Reading a designed binder against a diphthamide synthesis protein, one mutant at a time

The target is a diphthamide synthesis protein from Methanomicrobiaceae, possibly a single domain of it. Proteins of this family help build diphthamide, a modified histidine found on a translation elongation factor.

Target sequence: ATGADEILFVGTGVFHPTGIQLATHARVVALDPFTGEARIVDASRLVRRRAAVMAKAQDAASFGIIVSTKSGQQRMELARRLVALSDRAFLVAMREVSPAGMLDLGFGAYVNTACPRLAYDDQVRFPVPVLTPPEFEILCGARAWEDYAIDEYLAP

The site centers on an exposed target strand, D5 to V10. Beside it lie greasy side chains (I20, L31), a loop carrying P33 and F34, the N-terminal residues A1 to A4, and a polar loop from T69 to Q74. The binder is a 93-residue minibinder.

Starting design: GFELNVVIYKRGFPPLSADILRQIAAIYRDADRRIEAGEDVRRVLRRNMRRLVRLMKSLGSPFELWIENTQTDYDSPGHDPTIVREHVIYDPN

The predicted pose of the binder on its target:
């Protein structure tokens, strides 16, 4: 439905309406049905924050591609494709994605294929950059910047 | 836990007024309450869809809409969503 004049998202999720805006380039309004507040979605602040994270990551000597061993969070086929994009990428299995585990493994940056929200919500807690799969694809030249996308299980 | 989302792609009429947005929010909250109360998710989403379409038709102008009602249960394996979609072309003539 890329020909729409306007897209209305109703719900409390933050990343779905941002992902919609990035995918469609349409005017997206987000309505919180419980507060009654509506706002125009602007992904630019998020994208700027992620660009800064990506800039730090591009200097990393090696990347840990995280695969979660938890039920419901496994994206093994995606992880294999990401590892194939760079000689500096290595598969890393984790049950708990934690700052201590990252320090112990010693990679300069990580790519998250576990819960998508980890890279967005928890970056300040992590000692090194944690990228999303689309962000790693951009760094490796496999995705154009114009095609920046939000990492989510149900993204279009 | 679960997440309920409604996405409305619209064409053909002006931006939705505050009054219409309030009515859409109320329709959402009713669907949310019914799902929390244990009603069949697909049936609730279909009812919610028809209420949204009826509201849009009440505006009296021609339009084209694509509506997606999505409920995702994050406790289920793979986060399998229930999705109800509708494409409506309305001409009151």
């Amino acid at each position: 439905a890329t020909g729409a004049d306007e897209i209305l998202f109703v719900g409390t999720g933050v990343f779905h309406p941002t992902g919609i805006q990035l995918a469609t380039h349409a005017r997206v309004v987000a309505l919180d049905p419980f507060t009654g507040e509506a706002r125009i979605v602007d992904a630019s602040r998020l994208v700027r924050r992620r660009a800064a994270v990506m800039a730090k990551a591009q200097d990393a000597a090696s990347f840990g591609i995280i695969v979660s061993t938890k039920s419901g969070q496994q994206r093994m086929e995606l992880a294999r494709r990401l590892v194939a994009l760079s000689d500096r990428a290595f598969l890393v299995a984790m049950r708990e994605v934690s700052p201590a585990g990252m320090l112990d493994l010693g990679f300069g940056a990580y790519v998250n294929t576990a819960c998508p929200r980890l890279a967005y919500d928890d970056q300040v807690r992590f000692p090194v950059p944690v990228l999303t799969p689309p962000e790693f694809e951009i760094l490796c030249g496999a995705r154009a910047w114009e095609d920046y996308a939000i990492d989510e299980y149900l993204a279009p | 836990g679960f997440e309920l989302n409604v996405v409305i792609y619209k064409r053909g009429f002006p931006p939705l007024s505050a009054d219409i947005l309030r009515q859409i929010a109320a329709i959402y909250r009713d669907a949310d309450r019914r799902i929390e109360a244990g009603e069949d998710v697909r049936r609730v989403l279909r009812r919610n869809m028809r209420r949204l379409v009826r509201l849009m038709k009440s505006l009296g102008s021609p339009f084209e809409l694509w509506i997606e009602n999505t409920q995702t249960d994050y406790d289920s394996p793979g986060h399998d969503p229930t999705i109800v979609r509708e494409h409506v072309i309305y001409d009151p003539n």

Its first strand, around N5 to K10, pairs with the target strand, while its first helix, from L21 to D32, lies over L8, L31, P33 and F34. Each mutant below is compared with the working design, meaning the best one so far. Structures and outcomes alike are computed, not measured: the verdicts come from scoring predicted complexes.

What happens with N5F/R11K/P81R, which alters the first strand, the loop after it and a distant loop?
Result: a large predicted loss, so the working design stays. N5 sits against the target's F9, and R11 against G3. F5 and K11 make only slight contact, P81R touches nothing steadily before or after, and the binder shifts. K10 also loses its salt bridge with E6. Perhaps the bulky phenylalanine fits poorly here, but three substitutions share the result.

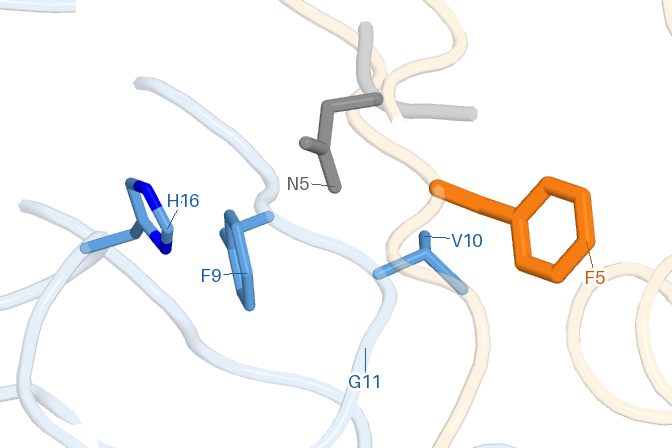
Close-up of N5F, with the old side chain gray, the new one orange and target residues F9, V10, G11 and H16 blue. The close-ups each come from a single predicted structure, whose polar contacts are dashed; only those that persist from model to model count as bonds in the text.

Does N5L/A25I, a larger greasy residue on both strand and helix, suit the site?
Result: the model predicts a loss, and neither substitution is kept. L5 only grazes L8, F9 and V10, whereas I25 keeps P33 and adds L31. The pose moves, and strand pairing at I8 and K10 is lost. The extra bulk may cost more in fit than it returns in greasy contact, though which substitution matters more is unclear.

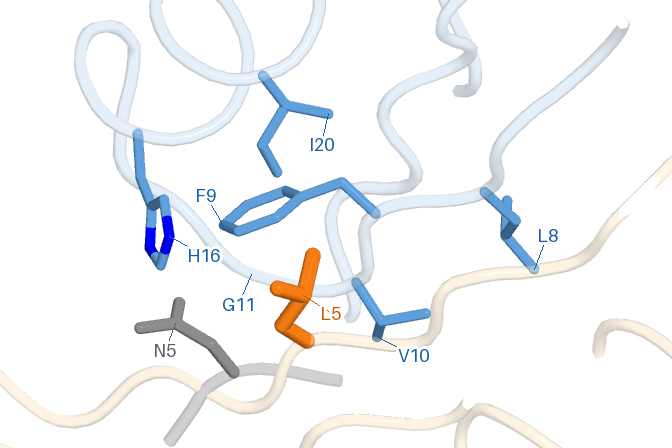
Close-up of N5L near target residues L8, F9, V10, G11, H16 and I20.

What does K10Y/A25I/Y74N do, changing the strand's end, the helix and a loop?
Result: a large loss is predicted, and the working design is unchanged. K10 pairs with the backbone of D5 and E6 and forms a salt bridge with E6; A25 rests on P33; Y74 has no steady contact. The mutant's interface is not predicted reliably, so its new contacts can't be read. A likely factor is that tyrosine has no positive charge to offer E6.

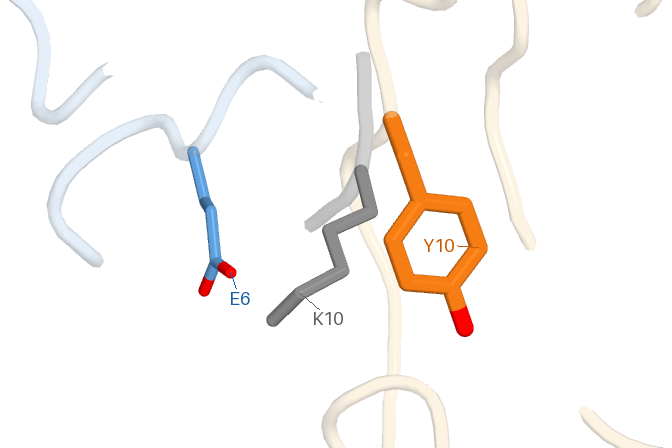
Close-up of K10Y with target residue E6.

How does L21I/P81K fare, with one substitution on the helix and one in a far loop?
Result: predicted binding drops by a large margin, and the earlier design carries on. L21 lies against L8 and L31; I21 keeps only L31. K81 gains contact with L154, but the pose shifts. Isoleucine is just as greasy but branches differently, which may leave L8 poorly covered.

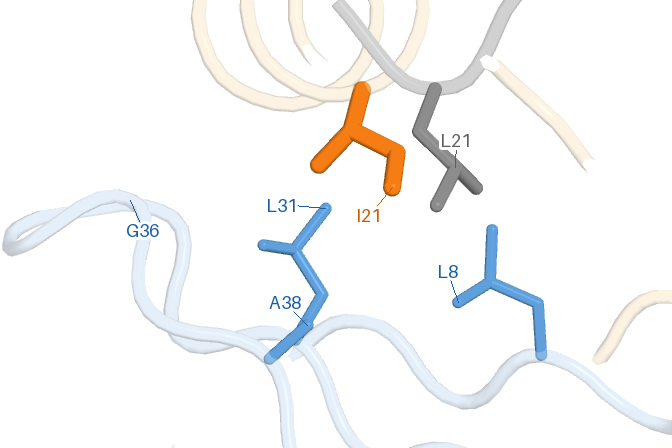
Close-up of L21I with target residues L8, L31, G36 and A38.

And R11Y/L21K, which puts an aromatic residue in the loop and a charge on the helix?
Result: another predicted loss, so both substitutions are dropped. Y11 gives up R11's contact with G3, and K21 holds L31 but not L8. In the shifted pose, E3 gains a salt bridge with R117, while K10 loses its own with E6. Lysine's charge is probably a poor match for the greasy patch L21 covers.

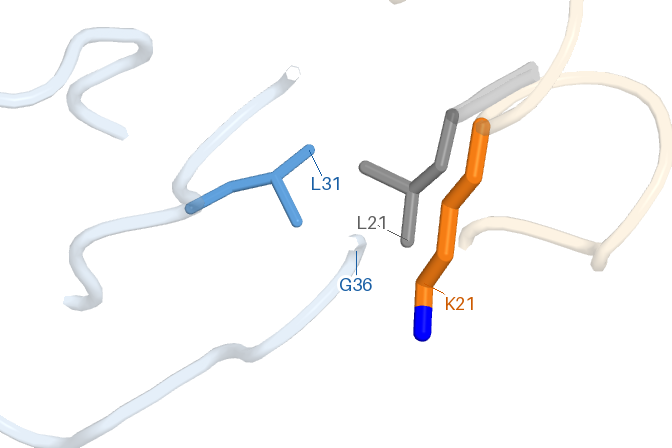
Close-up of L21K, the earlier binder laid onto the new pose, with target residues L31 and G36.

Can P15L/A25M, in a loop and on the helix, improve the fit?
Result: no, a loss is predicted, and the working design stands. P15 touches E6 only lightly, and L15 not at all. M25 keeps P33 and reaches T35 and G36, yet the binder moves, L21 leaves L8 and K10 loses its salt bridge with E6. The longer methionine may push the helix out of place, although P15L could contribute.

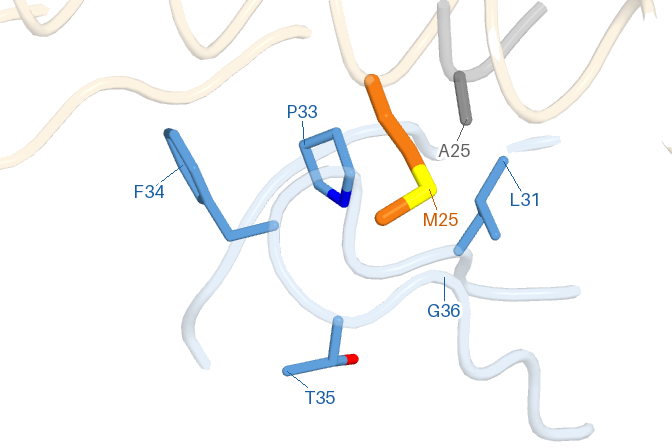
Close-up of A25M with target residues L31, P33, F34, T35 and G36.

What about D32K/E68T, at the end of the first helix and on a strand facing away from the target?
Result: a predicted gain, and both substitutions enter the working design. D32 makes slight contact with F34; K32 lies firmly against it. E68 and T68 both lack steady target contact. Lysine's longer chain may simply cover more of the phenylalanine. The pose shifts and I24 loses L8, so the gain isn't uniform across the interface, nor can it be pinned on K32 alone.

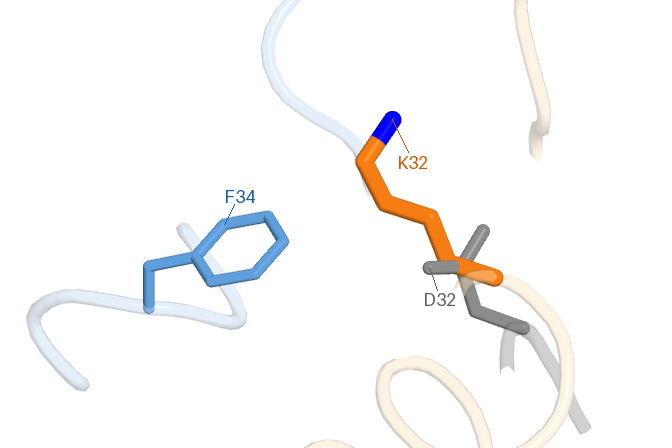
Close-up of D32K with target residue F34.

Now F13A/H79E: a smaller side chain in one loop, a negative charge in another?
Result: a large predicted loss, leaving the working design as it was. F13 lightly touches E6, and A13 lightly touches D5. H79 is near K70, but E79 has no steady contact, despite a charge that could attract lysine. The pose shifts, V6 loses V10, and Y28 loses G11 and F34. Losing the large ring at 13 may matter, but these contacts don't settle it.

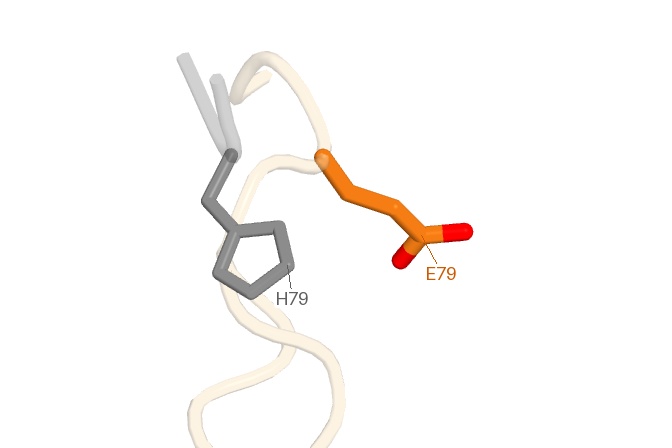
Close-up of H79E, the earlier binder laid onto the new pose, with no target residue close enough to be drawn.

Is histidine acceptable at three positions at once, as in K10H/F13H/A25H?
Result: a large loss again in the prediction, so none is carried forward. K10 pairs with E6 through its backbone, F13 brushes E6, and A25 rests on P33. The mutant's interface is too uncertain to read. Histidine is bulkier than alanine and usually less positively charged than lysine, so more than one of these positions may suffer.

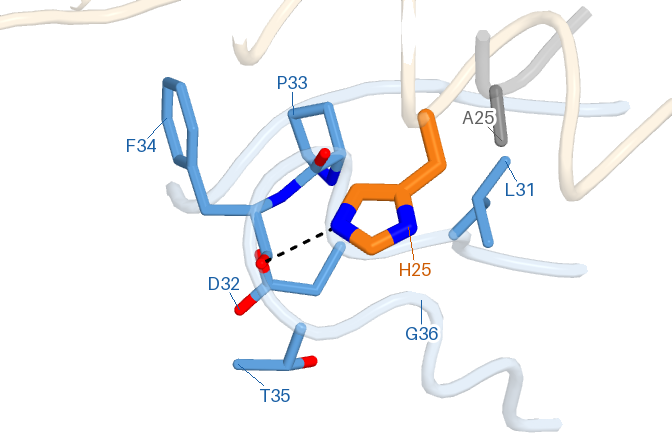
Close-up of A25H with target residues L31, D32, P33, F34, T35 and G36.

What becomes of the helix in L21D/R29A?
Result: predicted binding falls sharply, and the working design remains. L21 covers L8 and L31, while R29 lies on P33 and F34, its side chain hydrogen-bonding to the backbone of P33. No reliable interface is predicted for the mutant. An acid is a poor match for a greasy patch, and alanine can't make the arginine's hydrogen bond, so either change could hurt.

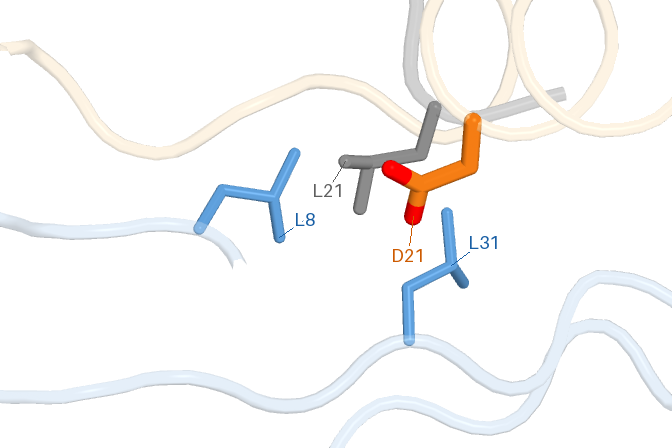
Close-up of L21D, laid onto the earlier design's pose, with target residues L8 and L31.

Does N5R/I8M rearrange the strand usefully?
Result: no clear change is predicted, and the working design is kept. R5 trades F9 for I7 and I20; M8 trades its pairing with L8 for pairing with E6. E3 gains F9 and H16, while V6 loses its pairing with V10. New contacts appear to offset old ones as the strand shifts along the target.

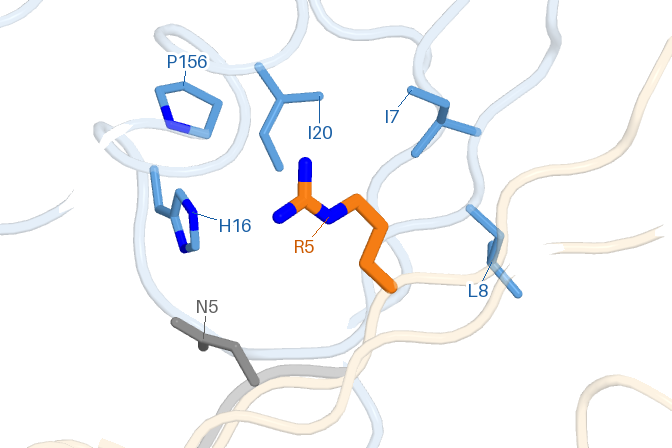
Close-up of N5R, the earlier binder laid onto the new pose, with target residues I7, L8, H16, I20 and P156.

How does R11K/F13I/R29E do, with two loop substitutions and a charge reversal on the helix?
Result: a loss is predicted, so all three are set aside. R11 has a salt bridge with D5 that K11 doesn't keep, and I13 loses F13's light touch on E6. E29 gives up the hydrogen bond to P33's backbone and most of the contact with P33 and F34. Glutamate is shorter than arginine and carries the opposite charge, a plausible part of the cost.

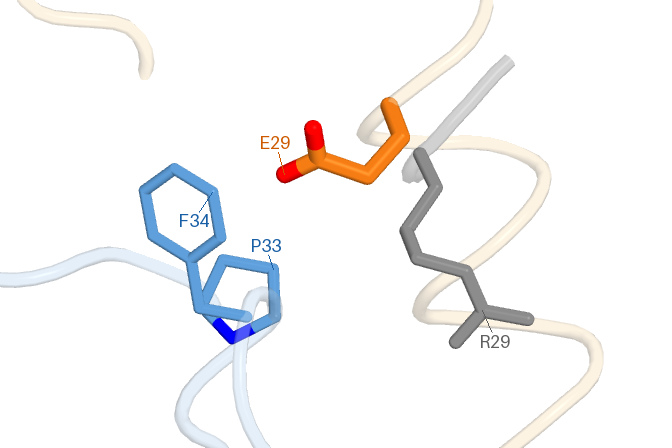
Close-up of R29E with target residues P33 and F34.

And E3F/Y28N, at the start of the strand and midway along the helix?
Result: the prediction is a loss, with the working design unchanged. E3 gives up a salt bridge with R117 for a faint touch on H16. Y28 spans V10, G11, P33 and F34, but N28 keeps only V10. V7 and Y9 pick up contacts that don't compensate. Asparagine is small and lacks a ring, which probably leaves much of the surface uncovered.

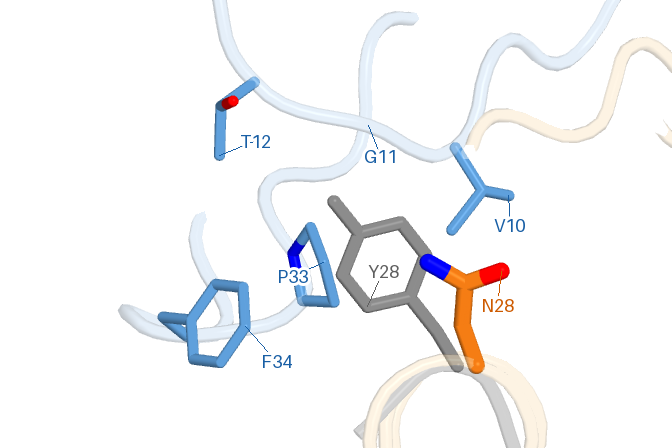
Close-up of Y28N with target residues V10, G11, T12, P33 and F34.

What does V7T/K10R/N48S bring, with two strand substitutions and one on a helix away from the target?
Result: a gain is predicted, and all three join the working design. T7 touches I7, L8, F9 and I20 lightly, where V7 sat firmly on I20 and P156. R10 pairs with D5 and E6 and has a salt bridge with E6. Position 48 has no steady contact either way. The likeliest help is arginine's positive charge beside E6, though the trio isn't separated.

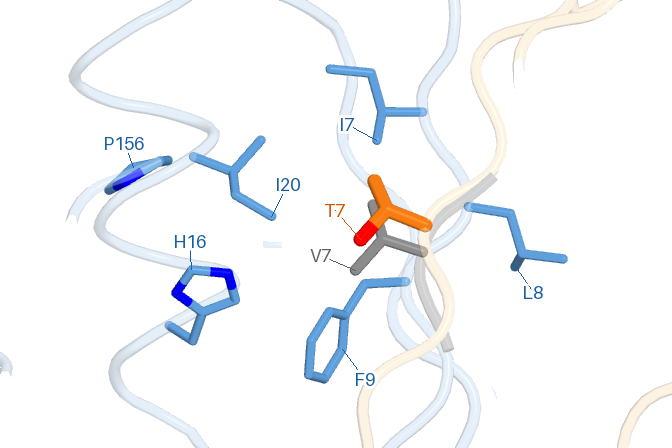
Close-up of V7T with target residues I7, L8, F9, H16, I20 and P156.

Can the strand take V6G/L16F, which strips one side chain and enlarges another?
Result: a large predicted loss, and the working design holds. V6 pairs with V10 and covers it with its side chain; G6 keeps only the pairing. F16 gains firmer contact with L8, but the pose shifts and Y28 loses G11 and P33. Glycine has no side chain to cover V10, a probable part of the loss.

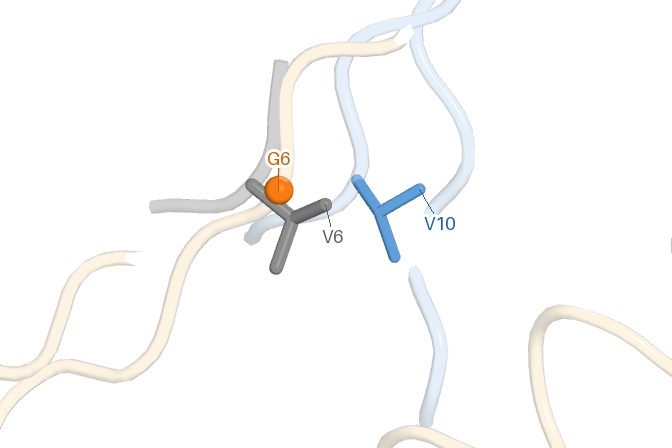
Close-up of V6G with target residue V10.

What of R11K/T70I, in the loop and on a later strand?
Result: predicted binding improves, and both substitutions are carried forward. R11's side chain hydrogen-bonds to the backbone of T2; K11's does so to G3 and also rests on G3. I70 adds a light touch on L154, where T70 had no steady contact. Lysine keeps the positive charge near D5, but R11K also appears in two losing combinations, so its value seems to depend on its surroundings.

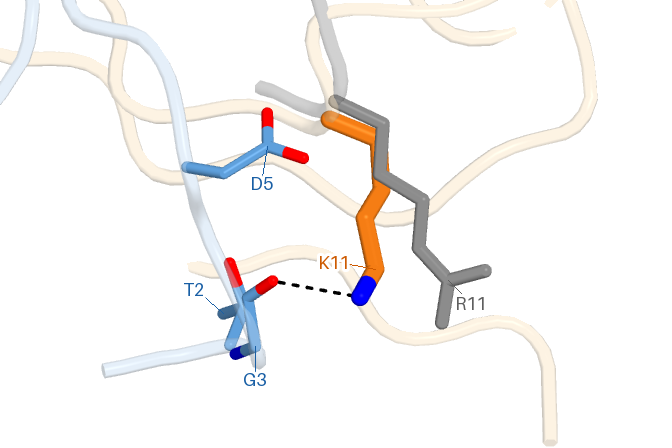
Close-up of R11K with target residues T2, G3 and D5.

Finally, T7S/E64R, one substitution on each of two strands?
Result: a large loss is predicted, and neither is kept. S7 still touches L8, F9 and I20 lightly but loses I7. E64 rests on T2, and R64 only grazes it. The pose shifts, and G78 loses its backbone pairing with K70. Serine is slightly smaller than threonine, but that seems too little to explain a large loss, and the contacts don't apportion the blame.

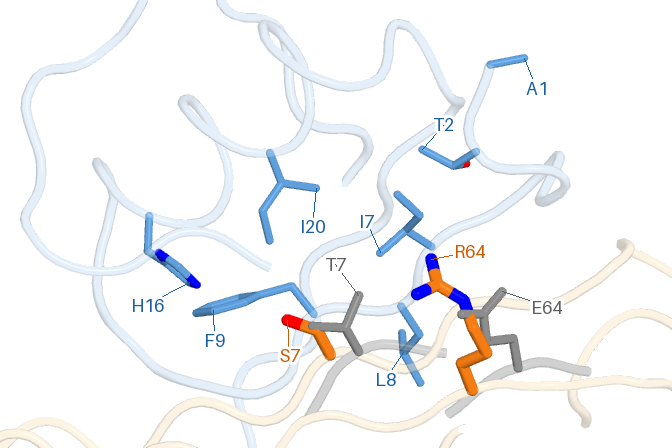
Close-up of T7S and E64R with target residues A1, T2, I7, L8, F9, H16 and I20.

The overall best is therefore the R11K/T70I mutant, which also carries D32K/E68T and V7T/K10R/N48S. Against the start, its predicted gain is large.

Final design: GFELNVTIYRKGFPPLSADILRQIAAIYRDAKRRIEAGEDVRRVLRRSMRRLVRLMKSLGSPFELWITNIQTDYDSPGHDPTIVREHVIYDPN

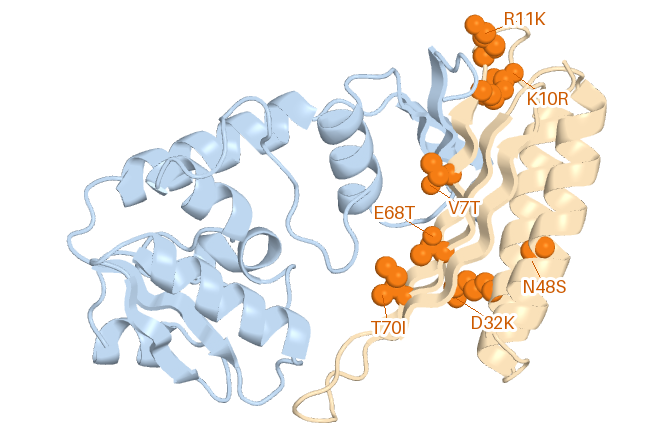
The whole final complex, target pale blue and binder pale orange, with the side chains that differ from the start shown as orange spheres.

What does this target want from a binder? The predictions favor a strand that pairs with D5 to V10, with V6 covering V10 and I8 covering L8. Position 10 favors a positive charge beside E6: arginine is in the final design, while tyrosine and histidine appear only in large losses. Position 11 accepts lysine in the final setting, near G3 and D5.

On the helix, position 21 favors leucine against L8 and L31; isoleucine, lysine and aspartate all come with losses. Position 25 favors small alanine beside P33, since isoleucine, methionine and histidine all sit in losing mutants. Y28 and R29 cover P33 and F34, and K32 extends that cover. At the far edge, D80 reaches Q73 and Q74.

What to avoid, then, is acid or lysine on the greasy patch at 21, bulk at 25, and loss of the ring at 28 or the positive charge at 29. Every mutant here combines substitutions, so these are leanings rather than proofs, and only an experiment can show whether any design binds.